# Side-chain swaps in a minibinder against phosphoribosyl-ATP pyrophosphatase

The target is phosphoribosyl-ATP pyrophosphatase from Chloroflexales, an enzyme of histidine biosynthesis, or possibly one domain of it. Its site is a helical surface of aromatic and aliphatic side chains interspersed with acidic ones.

Target sequence: MHQRNQQRVQSNVADQDQQAPPSYTAKLLAGGVDRIAKKVGEEAAEVIIAAKNRNSDELVYEVADLIYHTLVLLEDQQIALESVWKELERRASHTP

Starting binder, 82 residues: SEEEEEEEEEELEIKDDLDTLEYIVESIKRTSGGKLSEAMIMMLRLIRKIAKVLMARAPKNEALRKQAEEIRKEAEELLKKA

All structures and outcomes here come from computational prediction, not from measurement. Each round alters the parent, the best binder so far, and is compared with it.

## The paired helices

Round 1 puts tyrosine in place of Asp16, which pairs with target Arg8 and lies against Tyr68, and leucine in place of Ile50, which rests on target Val60 and Ala64. The swaps are predicted to impair binding severely. No reliable binding mode emerges; either side chain may fit poorly.

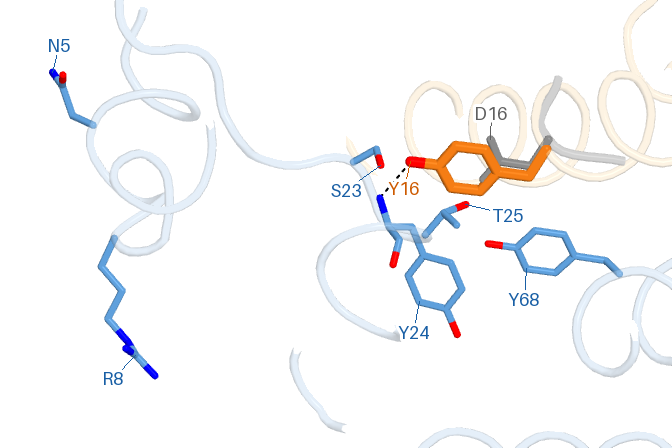
Tyrosine in place of Asp16 near target Arg8 and Tyr68, with the old side chain gray, the new one orange and target residues blue. In every panel, a dashed line is a polar contact in that particular model; the description keeps to bonds found in a majority of the models.

Round 2 introduces asparagine in place of Asp19, phenylalanine in place of Thr20, glutamate in place of Ala39 and methionine in place of Val53. Asp19 has no consistent partner; the others touch target Leu71, Trp85 with Leu88, and Val60, respectively. The calculation strongly disfavors the set. The complex is uncertain, perhaps because larger side chains crowd nonpolar contacts.

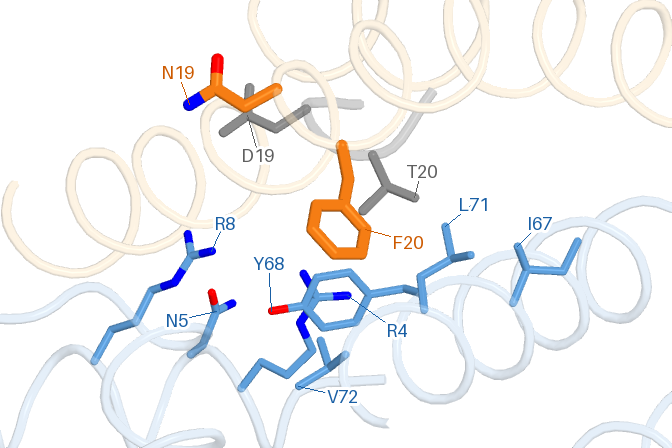
Phenylalanine in place of Thr20 and asparagine in place of Asp19, with target Ile67, Tyr68 and Leu71.

Round 3 tries asparagine in place of Asp16, the partner of target Arg8 and Tyr68, and arginine in place of Lys49, which grazes target Val60. This is expected to enhance affinity, and the variant becomes the parent. Asn16 keeps only the Tyr68 contact, while Arg49 lies against Val60 and forms a salt bridge with target Asp57, a plausible source of the gain.

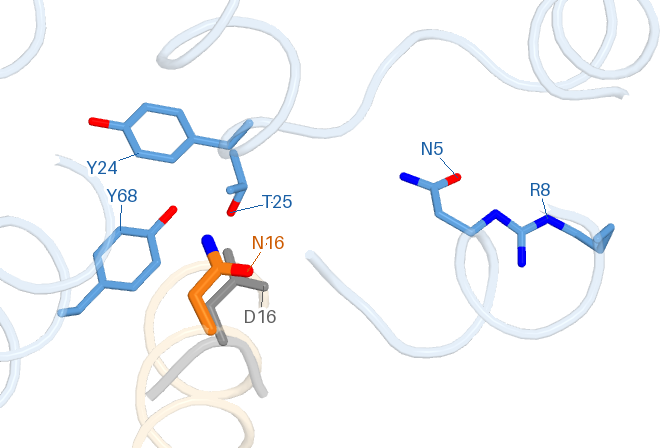
Asparagine in place of Asp16, with target Arg8, Tyr24 and Tyr68.

## The surface around target Asp57 and Tyr61

Round 4 has valine in place of Ile14, which brushes target Tyr61, and isoleucine in place of Arg49, the partner of target Asp57 and Val60. A large reduction in affinity is expected. The binder's placement is unresolved, but isoleucine cannot form the salt bridge, which may matter.

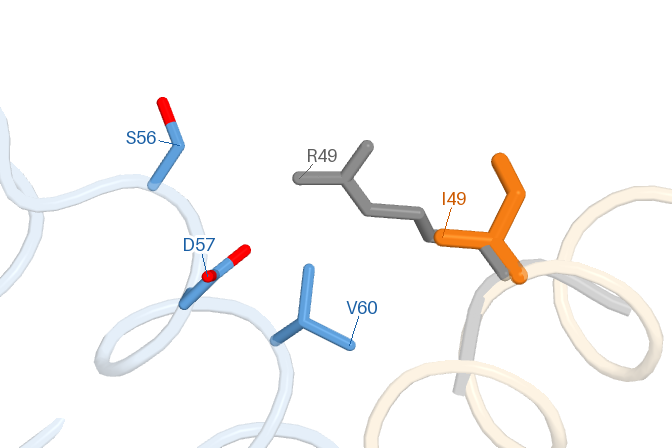
Isoleucine in place of Arg49, with target Ser56, Asp57 and Val60.

Round 5 combines tyrosine in place of the same Arg49 with isoleucine in place of Leu46, which lightly touches target Val63 and Ile67. The pair is predicted to be very harmful. No dependable complex results; again, the lost positive charge may be responsible.

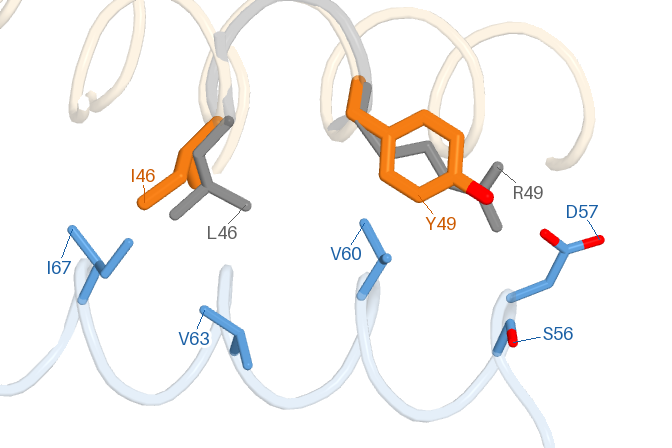
Tyrosine in place of Arg49 and isoleucine in place of Leu46, with target Asp57, Val60, Val63 and Ile67.

Round 6 puts arginine in place of Glu13, which hydrogen-bonds to target Tyr61 but sits near the like-charged Asp65, and valine in place of Ile71, away from the interface. The calculation favors these swaps, and both are kept. Arg13 rests on Tyr61 and pairs with Asp65, while binder Glu10 gains a hydrogen bond to Tyr61. Removing the repulsion probably helps.

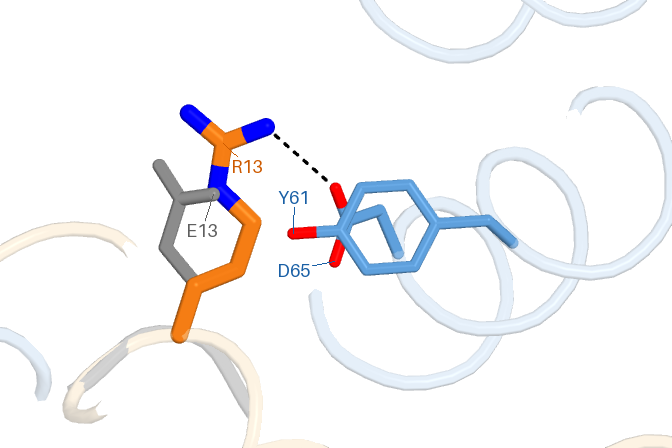
Arginine in place of Glu13, with target Tyr61 and Asp65.

## The first helix and its neighbors

Round 7 tries leucine in place of Asn16, which touches target Tyr68, and threonine in place of Tyr23, which covers target Leu71 and Leu81. Binding is predicted to be greatly impaired. Leu16 adds target Tyr24 to its contacts, and Thr23 touches target Asn12 and Leu71 but misses Leu81. Losing the ring's nonpolar coverage may be costly.

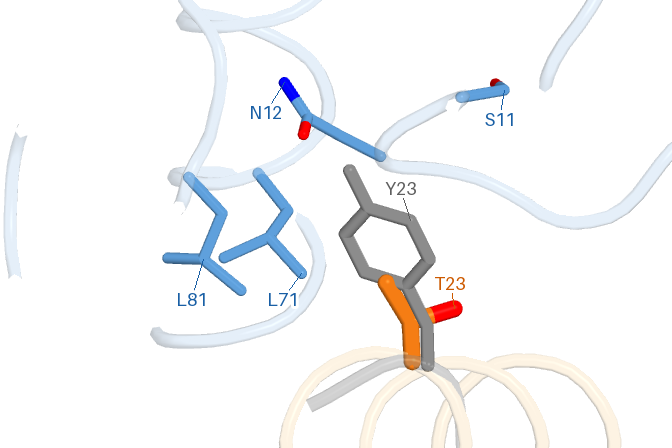
Threonine in place of Tyr23, with target Asn12, Leu71 and Leu81.

Round 8 introduces serine in place of Asp17, which lies on target Ala64 near Asp65, and asparagine in place of Ser27, which touches target Leu81 and hydrogen-bonds to Trp85. The swaps are predicted to be helpful and pass into the parent. Ser17 only skims Ala64 and Asp65, and Asn27 adds a hydrogen bond to target Glu82. Reduced repulsion, the added bond or both could account for this.

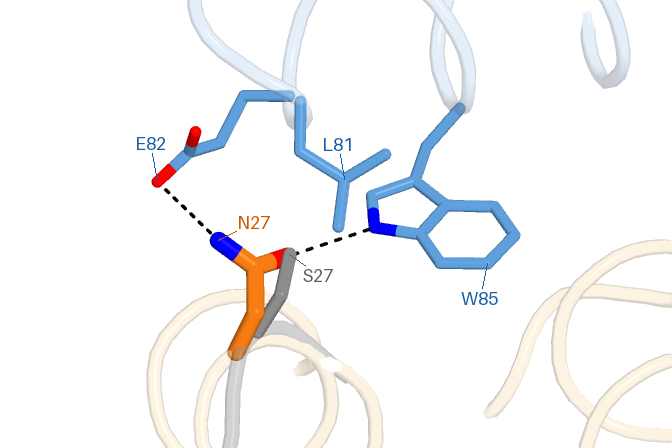
Asparagine in place of Ser27, with target Leu81, Glu82 and Trp85.

Round 9 has asparagine in place of Tyr23, over target Leu71 and Leu81, and arginine in place of Leu54, against target Tyr61. Affinity is expected to fall sharply. The model finds no convincing arrangement, possibly because both swaps trade hydrophobic packing for polar groups.

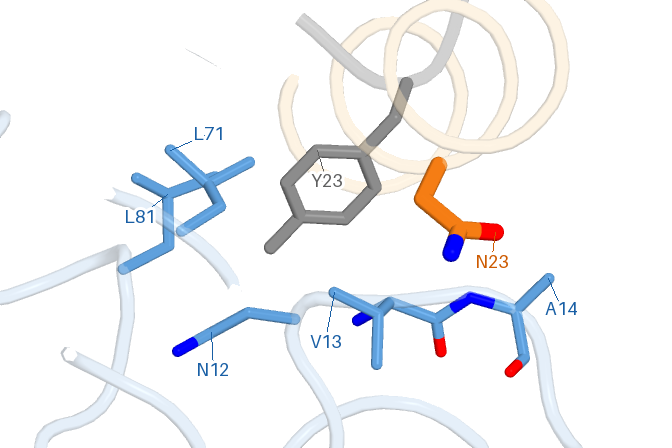
Asparagine in place of Tyr23, with target Leu71 and Leu81.

Round 10 puts asparagine in place of Arg13, glutamate in place of Ala39, and tyrosine in place of both Arg49 and Arg57. On the target, Arg13 engages Tyr61, Ala39 touches Trp85 and Leu88, Arg49 meets Asp57 and Val60, and Arg57 meets Glu58 and Tyr61. The combination is heavily disfavored by the calculation. Its geometry is uncertain, but a much more negative binder probably suits this acidic surface poorly.

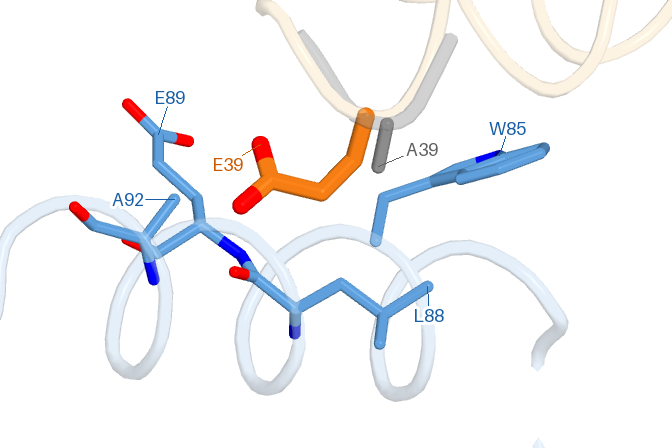
Glutamate in place of Ala39, laid onto the earlier design's pose, with target Trp85, Leu88 and Glu89.

Round 11 tries tryptophan in place of Leu12, which grazes target Tyr24, and isoleucine in place of Arg13, which lies on target Tyr61 and hydrogen-bonds to it. This is predicted to be highly harmful. Trp12 does no more than brush Tyr24, and Ile13 hardly reaches Tyr61, suggesting that arginine's polar tip is missed.

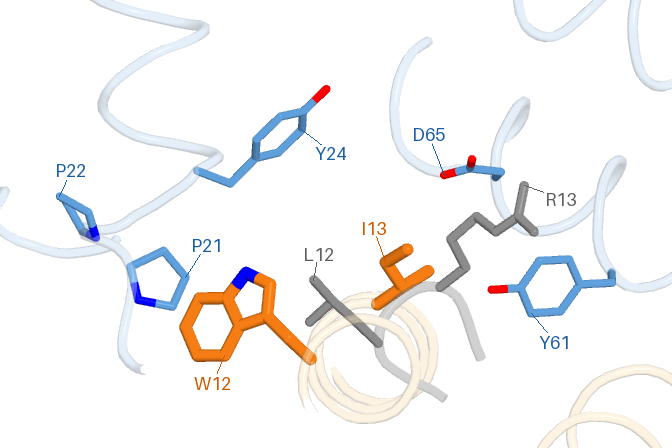
Isoleucine in place of Arg13 and tryptophan in place of Leu12, with target Tyr24, Tyr61 and Asp65.

Round 12 brings glutamine in place of Leu12, isoleucine in place of Ser17, proline in place of Glu38 and isoleucine in place of Lys52. The first three skim target Tyr24, Ala64 with Asp65, and Ala92, respectively; Lys52 has no regular partner. The set is predicted to improve binding and is carried forward. Ile17 settles against Ala64 and Asp65, Pro38 grazes target Glu89, and the others make no lasting contact. Fuller, uncharged packing at position 17 is a likely contributor.

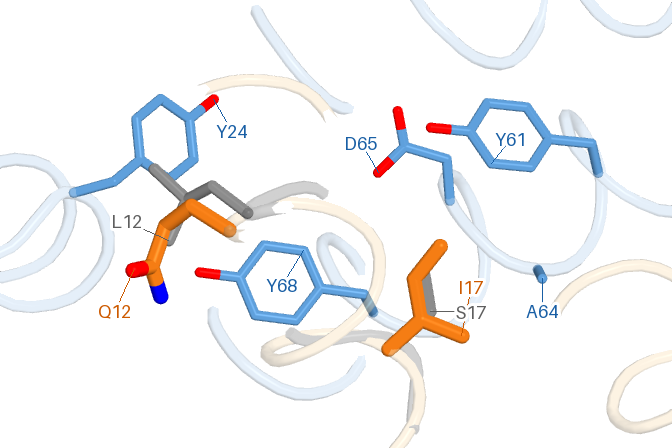
Isoleucine in place of Ser17 and glutamine in place of Leu12, with target Tyr24, Ala64 and Asp65.

## Contacts from target Asp57 to Trp85

Round 13 puts proline in place of Ser37, a loop residue brushing target Glu89, and aspartate in place of Arg49, the partner of target Asp57 and Val60. The swaps are expected to reduce affinity. Pro37 loses contact, and Asp49 only grazes Val60. The missing salt bridge is again a plausible cause.

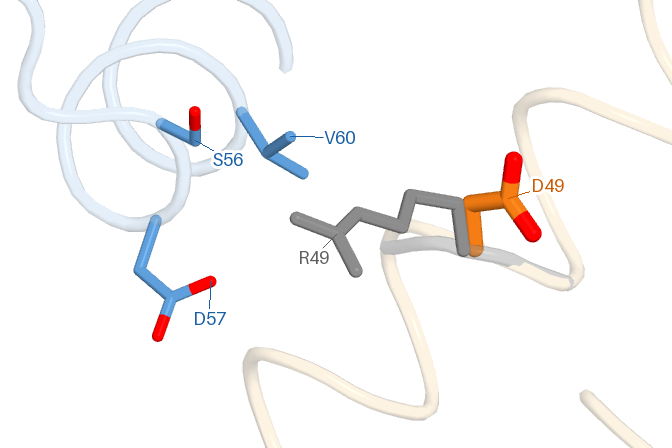
Aspartate in place of Arg49, with target Asp57 and Val60.

Round 14 has glycine in place of Thr20, which rests on target Tyr68 and Leu71, and glutamine in place of Lys81, outside the interface. The pair is predicted to be harmless but no better, so the parent stays. Gly20 scarcely touches Leu71, and binder Ile24 regains contact with target Trp85. Threonine's side chain seems dispensable.

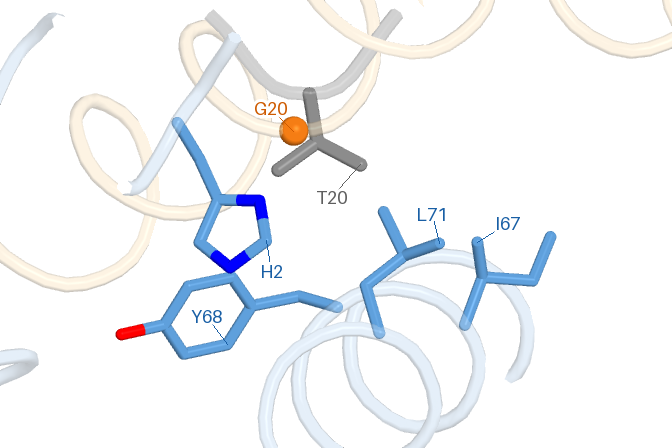
Glycine in place of Thr20, with target Tyr68 and Leu71.

Round 15 tries proline in place of the same Thr20 and asparagine in place of Thr31, which touches target Glu82. Predicted binding is badly impaired. Asn31 gains a hydrogen bond to Glu82, but Pro20 retains only Tyr68, and binder Glu10 loses its bond to target Tyr61. Proline lacks a backbone amide hydrogen and may distort the helix.

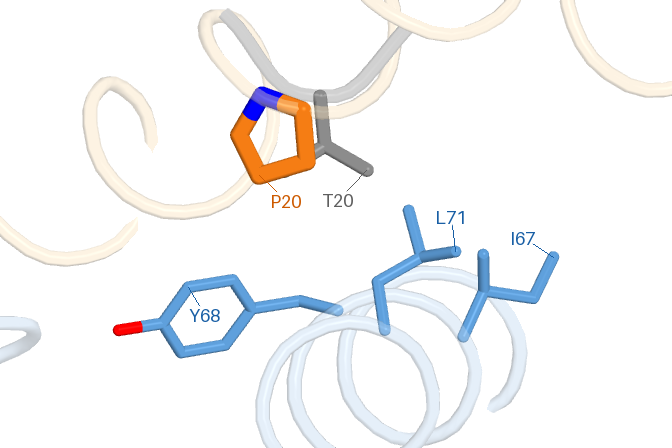
Proline in place of Thr20, with target Ile67, Tyr68 and Leu71.

Round 16 introduces isoleucine in place of Asn27, which touches target Leu81 and hydrogen-bonds to Trp85, and tyrosine in place of Ile50, against target Val60 and Ala64. The calculation strongly disfavors the pair. No trustworthy complex appears; the lost bond or a poorly fitting ring could explain it.

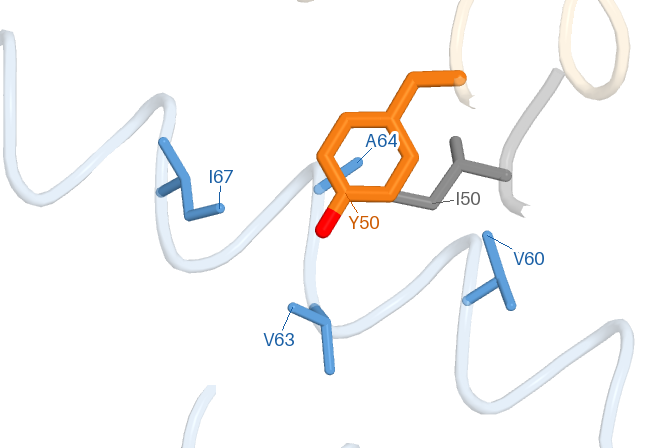
Tyrosine in place of Ile50, with target Val60, Val63 and Ala64.

Round 17 puts isoleucine in place of Arg13, hydrogen-bonded to target Tyr61, and leucine in place of Ile28, against target Trp85. Much weaker affinity is expected. Both new residues touch those same partners, but the hydrogen bond disappears and binder Ala39 leaves Trp85. As in round 11, nonpolar contact seems a poor substitute for arginine.

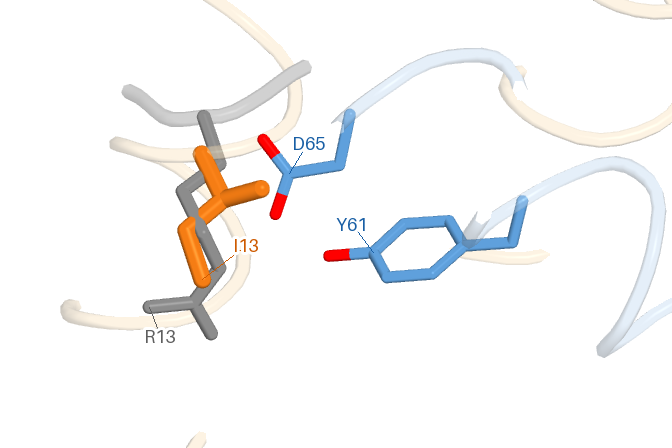
Isoleucine in place of Arg13, with target Tyr61 and Asp65.

## The interface as a whole

The best design is that of round 12, which accumulates the swaps of rounds 3, 6, 8 and 12. It is predicted to bind far better than the starting binder, with a confidently modelled interface.

Final binder: SEEEEEEEEEEQRIKNILDTLEYIVENIKRTSGGKLSPAMIMMLRLIRRIAIVLMARAPKNEALRKQAEEVRKEAEELLKKA

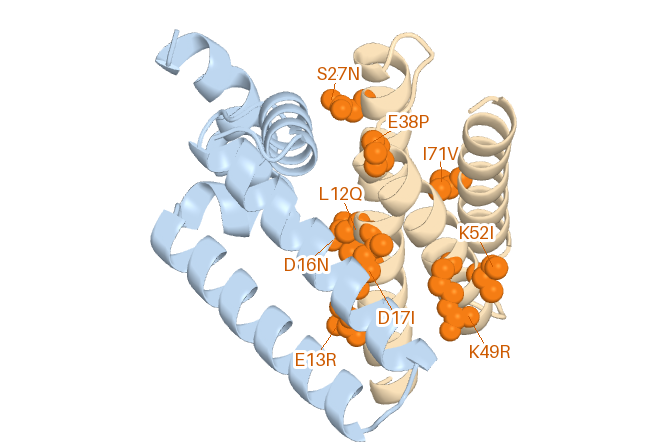
The final complex, with the target pale blue, the binder pale orange and side chains that differ from the start as orange spheres.

Every round changes several residues, so individual preferences remain inferences. The predictions favor arginine at binder positions 13 and 49, engaging target Tyr61 and Asp57, and uncharged Ile17 beside target Asp65. Binder Arg57 pairs with target Glu58 as well. They also favor asparagine at 16, against target Tyr68, and at 27, hydrogen-bonded to target Trp85.

Nonpolar packing carries much of the rest: binder Tyr23 and Ile24 on target Leu81 and Leu71, Ile28, Ala39, Met40 and Met43 around target Trp85, and Ile50, Val53 and Leu54 across target Val60, Tyr61 and Ala64. Position 20 appears to suit threonine or glycine, but not phenylalanine or proline. The predictions argue against acidic residues beside target Asp57 or Asp65, glutamate at 39, large hydrophobic residues at 16, small polar ones at 23, and leucine or tyrosine at 50.